# Fitting an antibody to a Streptomyces ArsR family regulator

A lone phenylalanine sits on a loop of the target, an ArsR family transcriptional regulator from Streptomyces, sharing the binding site with three arginines. The binder is an antibody Fv. All structures and binding effects described here are predicted by computer, and none is measured in a laboratory.

Target sequence: MAATPAADPAAEPAHPDVDRPHVDRLELVEVLAALGHPVRLEIVRRLASGSEAFCGEVVPDLPRSSVTHHLKTLYESGVITRRPAGRRLYLALRRDDLELRFPGLLALVLG

Starting design: VH: QITLKESGPTLVKPTQTLTLTCTFSGFSLTEPNVGISWIRQPPGKALEWLASITSSDFKRYNPSLKSRLTVTKDTSKNQVVLTMTNMDPVDTATYYCAREYDYDLDYWGQGTLVTVSS VL: DIQMTQSPSSLSTSVGDRVTITCRASQDIDKYLAWYQQKPGKAPKLLIYDASSLQSGVASRFSGSGSGTDFTFTISSLQPEDVATYFCQQDNYIPYTFGQGTKLEIK

Antibody residues are marked HC (heavy chain) or LC (light chain), and unmarked residues belong to the target. Numbering is sequential along each chain. Each round is compared with the template, the best design so far.

## 1. HC P32L + HC Y101D

HC P32L + HC Y101D leaves predicted binding about the same. HC Pro32 makes a backbone hydrogen bond to the target's Arg88, whereas leucine rests against Tyr90. HC Tyr101 lies against Arg87 and Arg88, hydrogen bonding to the latter, and aspartate forms salt bridges with both. The charges look well matched, but the pair brings no net gain and is set aside.

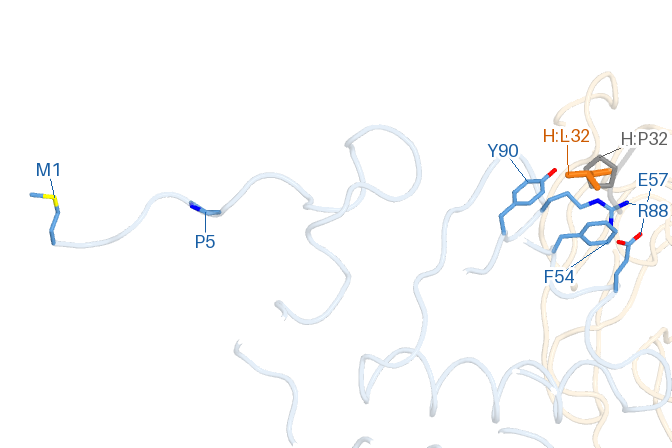
HC P32L is shown near Phe54, Arg88 and Tyr90, with the old side chain gray, the new one orange and target residues blue. Dashes in these pictures mark polar contacts in a single prediction; some don't hold up in repeat predictions, and the text doesn't count them.

## 2. HC D102Q + HC Y103W

With HC D102Q + HC Y103W, the modelled interface holds about level. In CDR-H3, glutamine trades the aspartate's contact with Phe54 for packing on Arg87 and a hydrogen bond to its backbone. Tryptophan covers Gly56 and Arg64, as tyrosine does, and also reaches Cys55. Both larger side chains seem tolerated together, but the template stays.

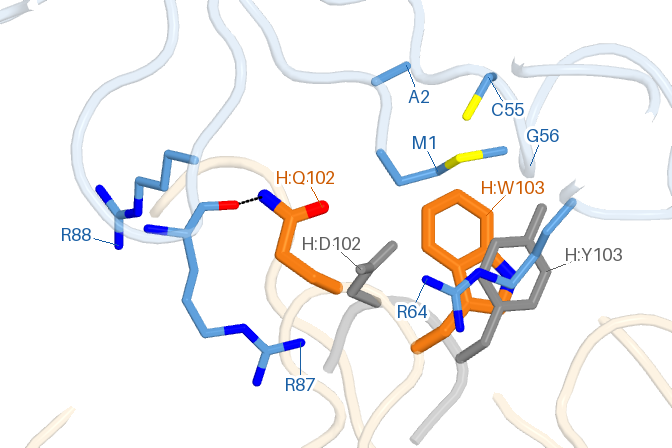
HC D102Q + HC Y103W appears beside target Cys55, Gly56, Arg64 and Arg87.

## 3. LC D91N

LC D91N is predicted to boost binding. In CDR-L3, LC Asp91 presses against Arg64 and forms a salt bridge, while asparagine offers a neutral hydrogen bond. The contacts alone do not explain the gain. LC Asp50 also pairs with Arg64, so a second acid may cost more to strip of water than it returns. The swap joins the template.

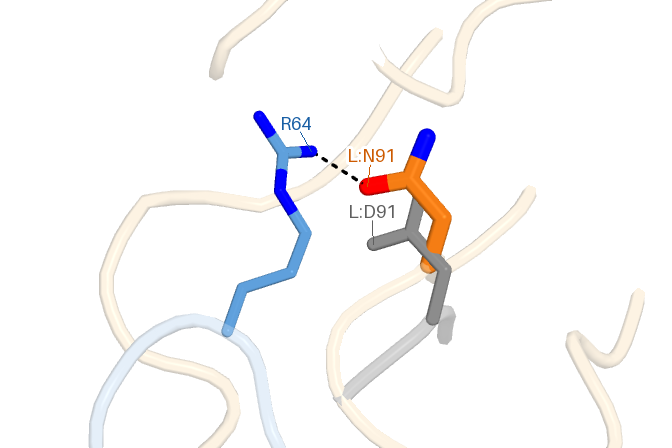
LC D91N is shown with target Arg64.

## 4. HC D104I

HC D104I is expected to hurt. The CDR-H3 aspartate forms a salt bridge with Arg87, whereas isoleucine only grazes Arg64 and Arg87. HC Asp102 also loses its salt bridge to Arg87. A hydrocarbon side chain probably suits this positive patch poorly, and the aspartate stays.

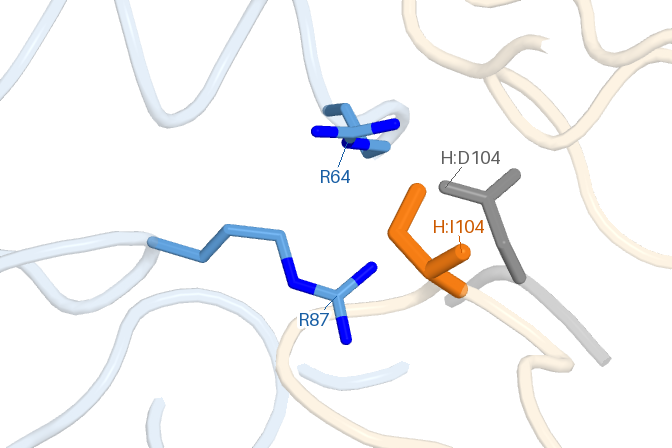
HC D104I is drawn with target Arg64 and Arg87.

## 5. HC Y101R

The design carrying HC Y101R is predicted to bind more weakly. Tyrosine leans on Arg87 in the template, while its replacement brings a positive charge close to Arg88. Repulsion is the likely cause, and the swap is dropped.

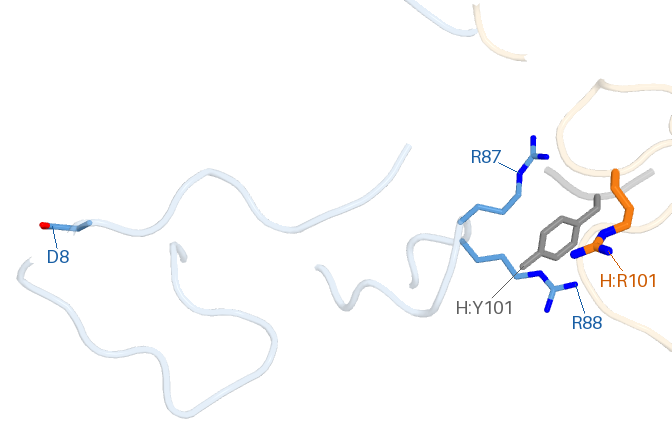
HC Y101R appears near target Arg87 and Arg88.

## 6. HC N33G + HC Y101D

With HC N33G + HC Y101D, the modelled interface improves. In CDR-H1, HC Asn33 lies against Phe54 and Arg88, which glycine scarcely reaches. HC Asp101 keeps the tyrosine's contact with Arg87 and adds salt bridges to Arg87 and Arg88. Nearby, HC Val34 meets Arg88, and the backbone hydrogen bond of HC Pro32 moves from Arg88 to Tyr90.

The same aspartate brings no net gain in round 1, so glycine may let the loops settle around it, although neither swap is tested alone. Both are carried forward.

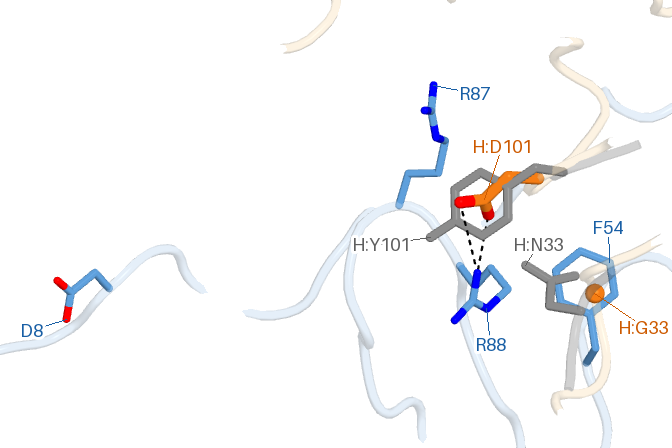
HC N33G + HC Y101D is shown among target Phe54, Arg87 and Arg88.

## 7. HC P32L + HC D102G

HC P32L + HC D102G is expected to help. Proline contacts only Tyr90, whereas leucine spreads across Glu52, Ala53 and Tyr90 and makes backbone hydrogen bonds to Arg88 and Tyr90. Unlike proline, leucine has a backbone NH to donate, which may suit this target strand.

Glycine gives up the aspartate's salt bridge to Arg64 and nearly all its packing against Phe54, Arg87 and Arg88. It may relieve crowding, but its share cannot be separated from the leucine's. The template takes both swaps.

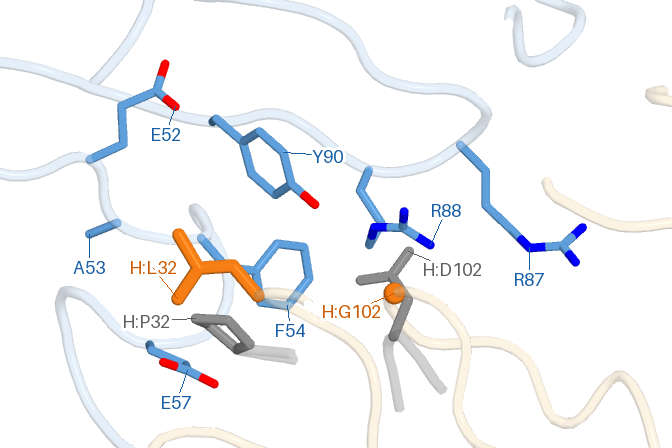
HC P32L + HC D102G is drawn with target Glu52, Ala53, Phe54, Arg87, Arg88 and Tyr90.

## 8. HC G102R + LC Y93D

HC G102R + LC Y93D is predicted to diminish binding sharply. Arginine fills the space by Phe54 and Arg87 that glycine leaves open, but its charge approaches Arg64, and HC Val34, HC Asp101 and HC Tyr103 lose contacts. At LC position 93, aspartate still touches Pro63, though without a ring to lay against it. Repulsion, crowding and the missing ring could all contribute. Neither swap is kept.

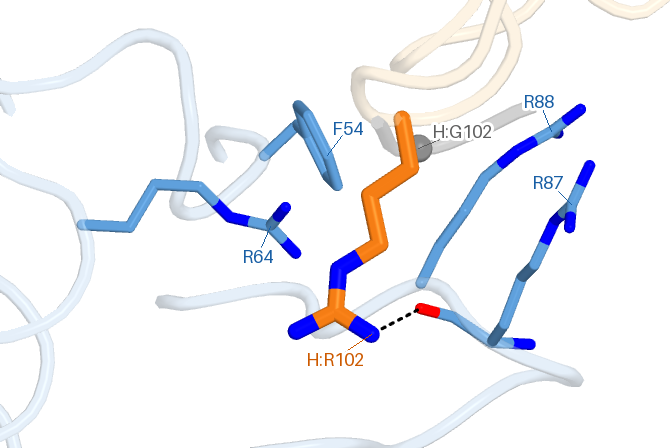
HC G102R appears among target Phe54, Arg64, Arg87 and Arg88.

## 9. HC L32V + LC N92Q

The modelled interface deteriorates with HC L32V + LC N92Q. Valine retains the leucine's backbone hydrogen bonds but touches Phe54 in place of Glu52. Glutamine preserves the asparagine's bonds to Arg64 and Ser65 and adds contact with Pro63. These changes explain little, so the cost may lie elsewhere: HC Val34 leaves Arg88, and HC Arg99 comes near the like-charged Arg87. The template is unchanged.

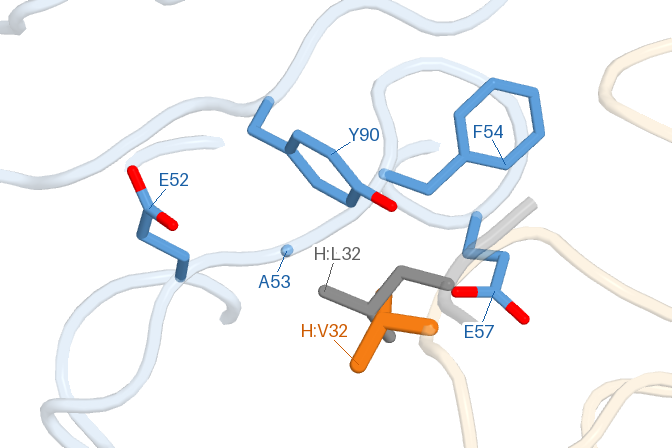
HC L32V is shown with target Glu52, Ala53, Phe54 and Tyr90.

## 10. HC F58L + HC R60Q

HC F58L + HC R60Q is expected to make little difference. In CDR-H2, leucine covers Glu57 and Pro60 as phenylalanine does. Glutamine hydrogen bonds to the backbone of Pro60, where arginine uses that of Gly56. Similar contacts seem to serve about equally well here, and the template stands.

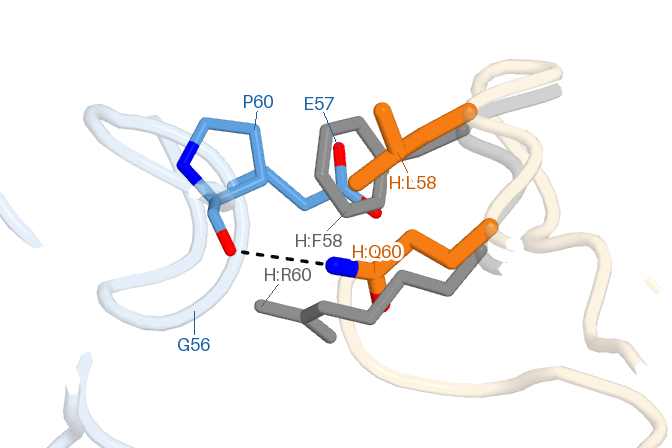
HC F58L + HC R60Q is drawn beside target Gly56, Glu57 and Pro60.

## 11. HC T54V + HC D104R

With HC T54V + HC D104R, the antibody is predicted to bind much more weakly. Valine resembles threonine in shape but lacks the hydroxyl that bonds to Glu57. Arginine still touches Arg87, now with a like charge, and HC Asp101 loses its packing and backbone bond there. Both swaps plausibly spoil a polar match, and both are discarded.

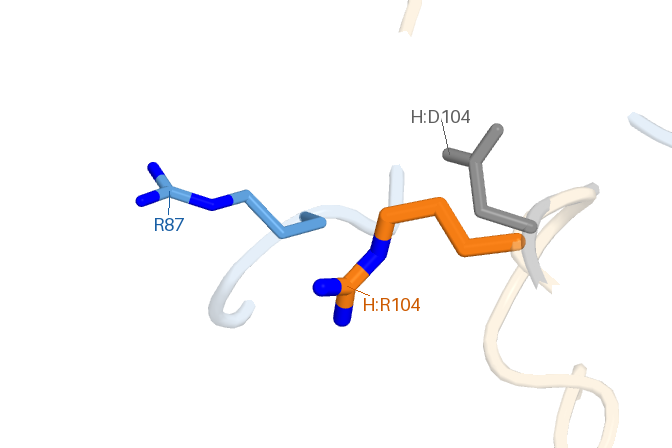
HC D104R appears next to target Arg87.

## 12. HC L32M + HC G102Y

HC L32M + HC G102Y is expected to hurt badly. Methionine keeps the leucine's packing partners and adds Phe54, but the backbone bond to Arg88 disappears. Tyrosine reaches Phe54, Cys55, Arg87 and Arg88, yet HC Val34, HC Asp101 and HC Tyr103 lose the same contacts as in round 8. That repetition suggests a very large residue at HC position 102 displaces its neighbours, though each round includes a second swap. The template stays.

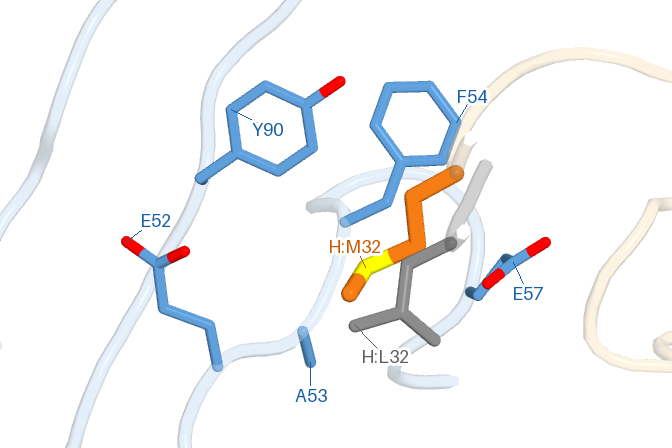
HC L32M is shown against target Glu52, Ala53, Phe54 and Tyr90.

## 13. HC G33Q + LC N92P

Under HC G33Q + LC N92P, the modelled interface deteriorates severely. The complex cannot be placed reliably, so the new contacts are unknown. In the template, HC Gly33 just brushes Phe54, Glu57 and Arg88, and LC Asn92 hydrogen bonds to Arg64 and Ser65. Glutamine might crowd the first site, while proline lacks both the backbone NH and the polar side chain available at the second. Neither is carried forward.

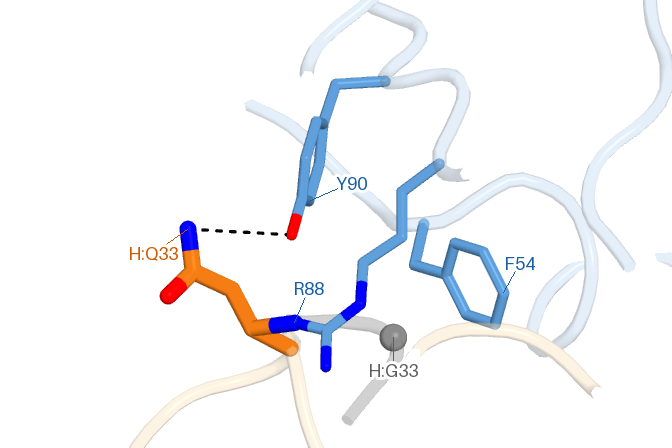
HC G33Q is drawn with target Phe54, Arg88 and Tyr90.

## 14. LC D30Y + LC Y32R

LC D30Y + LC Y32R is predicted to diminish binding. In CDR-L1, either residue at position 30 rests on Ser65. LC Arg32 keeps the tyrosine's hydrogen bond to Thr68 but loses Ser65 and sets a positive charge against Arg64. LC Asn92 also loses a bond to the Arg64 backbone. Repulsion is again a reasonable suspect, and the pair is dropped.

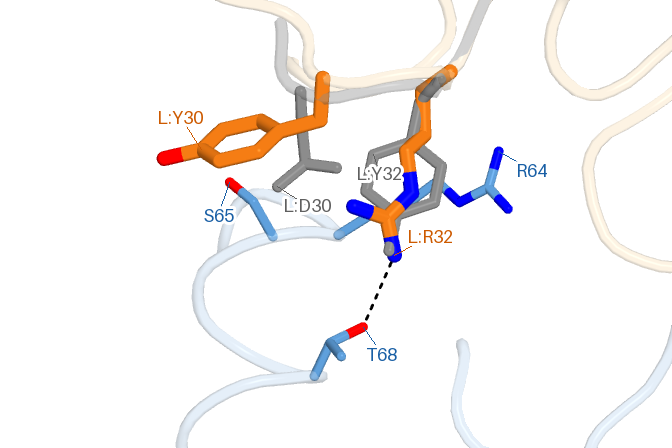
LC D30Y + LC Y32R appears with target Arg64, Ser65 and Thr68.

## 15. HC R60K + LC Q55Y

Predicted binding hardly moves with HC R60K + LC Q55Y. Lysine loses the arginine's bond to the Gly56 backbone and finds no lasting partner. In CDR-L2, tyrosine replaces the glutamine's hydrogen bond to Arg87 with packing. Both positions appear tolerant, unless their effects cancel, and the template is retained.

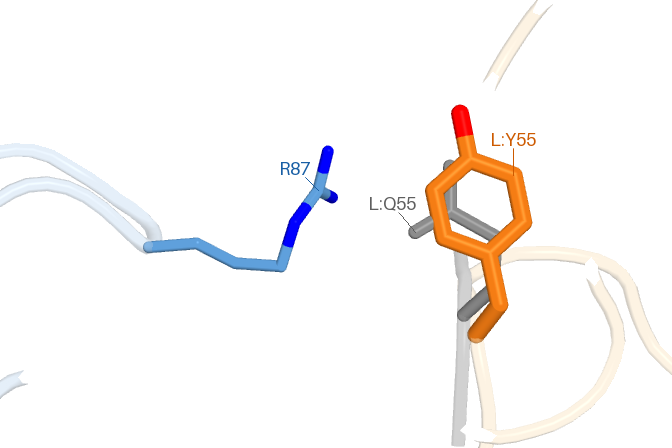
LC Q55Y is shown beside target Arg87.

## What this target wants

The best design is the template from round 7, carrying HC P32L + HC N33G + HC Y101D + HC D102G + LC D91N. It is predicted to bind far more tightly than the starting antibody, and its interface is modelled with confidence.

Final design: VH: QITLKESGPTLVKPTQTLTLTCTFSGFSLTELGVGISWIRQPPGKALEWLASITSSDFKRYNPSLKSRLTVTKDTSKNQVVLTMTNMDPVDTATYYCAREDGYDLDYWGQGTLVTVSS VL: DIQMTQSPSSLSTSVGDRVTITCRASQDIDKYLAWYQQKPGKAPKLLIYDASSLQSGVASRFSGSGSGTDFTFTISSLQPEDVATYFCQQNNYIPYTFGQGTKLEIK

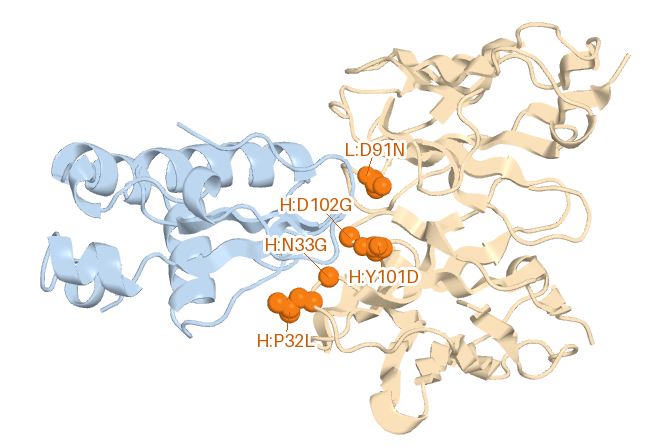
The whole final complex is shown with the target pale blue, the binder pale orange and the side chains that differ from the start as orange spheres.

The predictions favor acidic side chains around Arg87 and Arg88, supplied by HC Glu31, HC Asp101, HC Asp104 and HC Asp106. They also favor leucine at HC position 32, against Glu52, Ala53 and Tyr90, with glycines at HC positions 33 and 102, although the evidence for these comes from paired swaps.

At the helix bearing Arg64, Ser65 and Thr68, the preferred arrangement combines the charge of LC Asp50 with neutral hydrogen bonding from LC Tyr32, LC Asn91 and LC Asn92. Glu57 is met by the small hydroxyl residues HC Thr54 and HC Ser56, while HC positions 58 and 60 and LC position 55 appear to allow some variety.

The predictions argue against new arginines near the target's own, isoleucine in place of HC Asp104 and, less directly, very large residues at HC position 102 or proline at LC position 92. Extra contact from one side chain is not expected to help when it costs its neighbours theirs.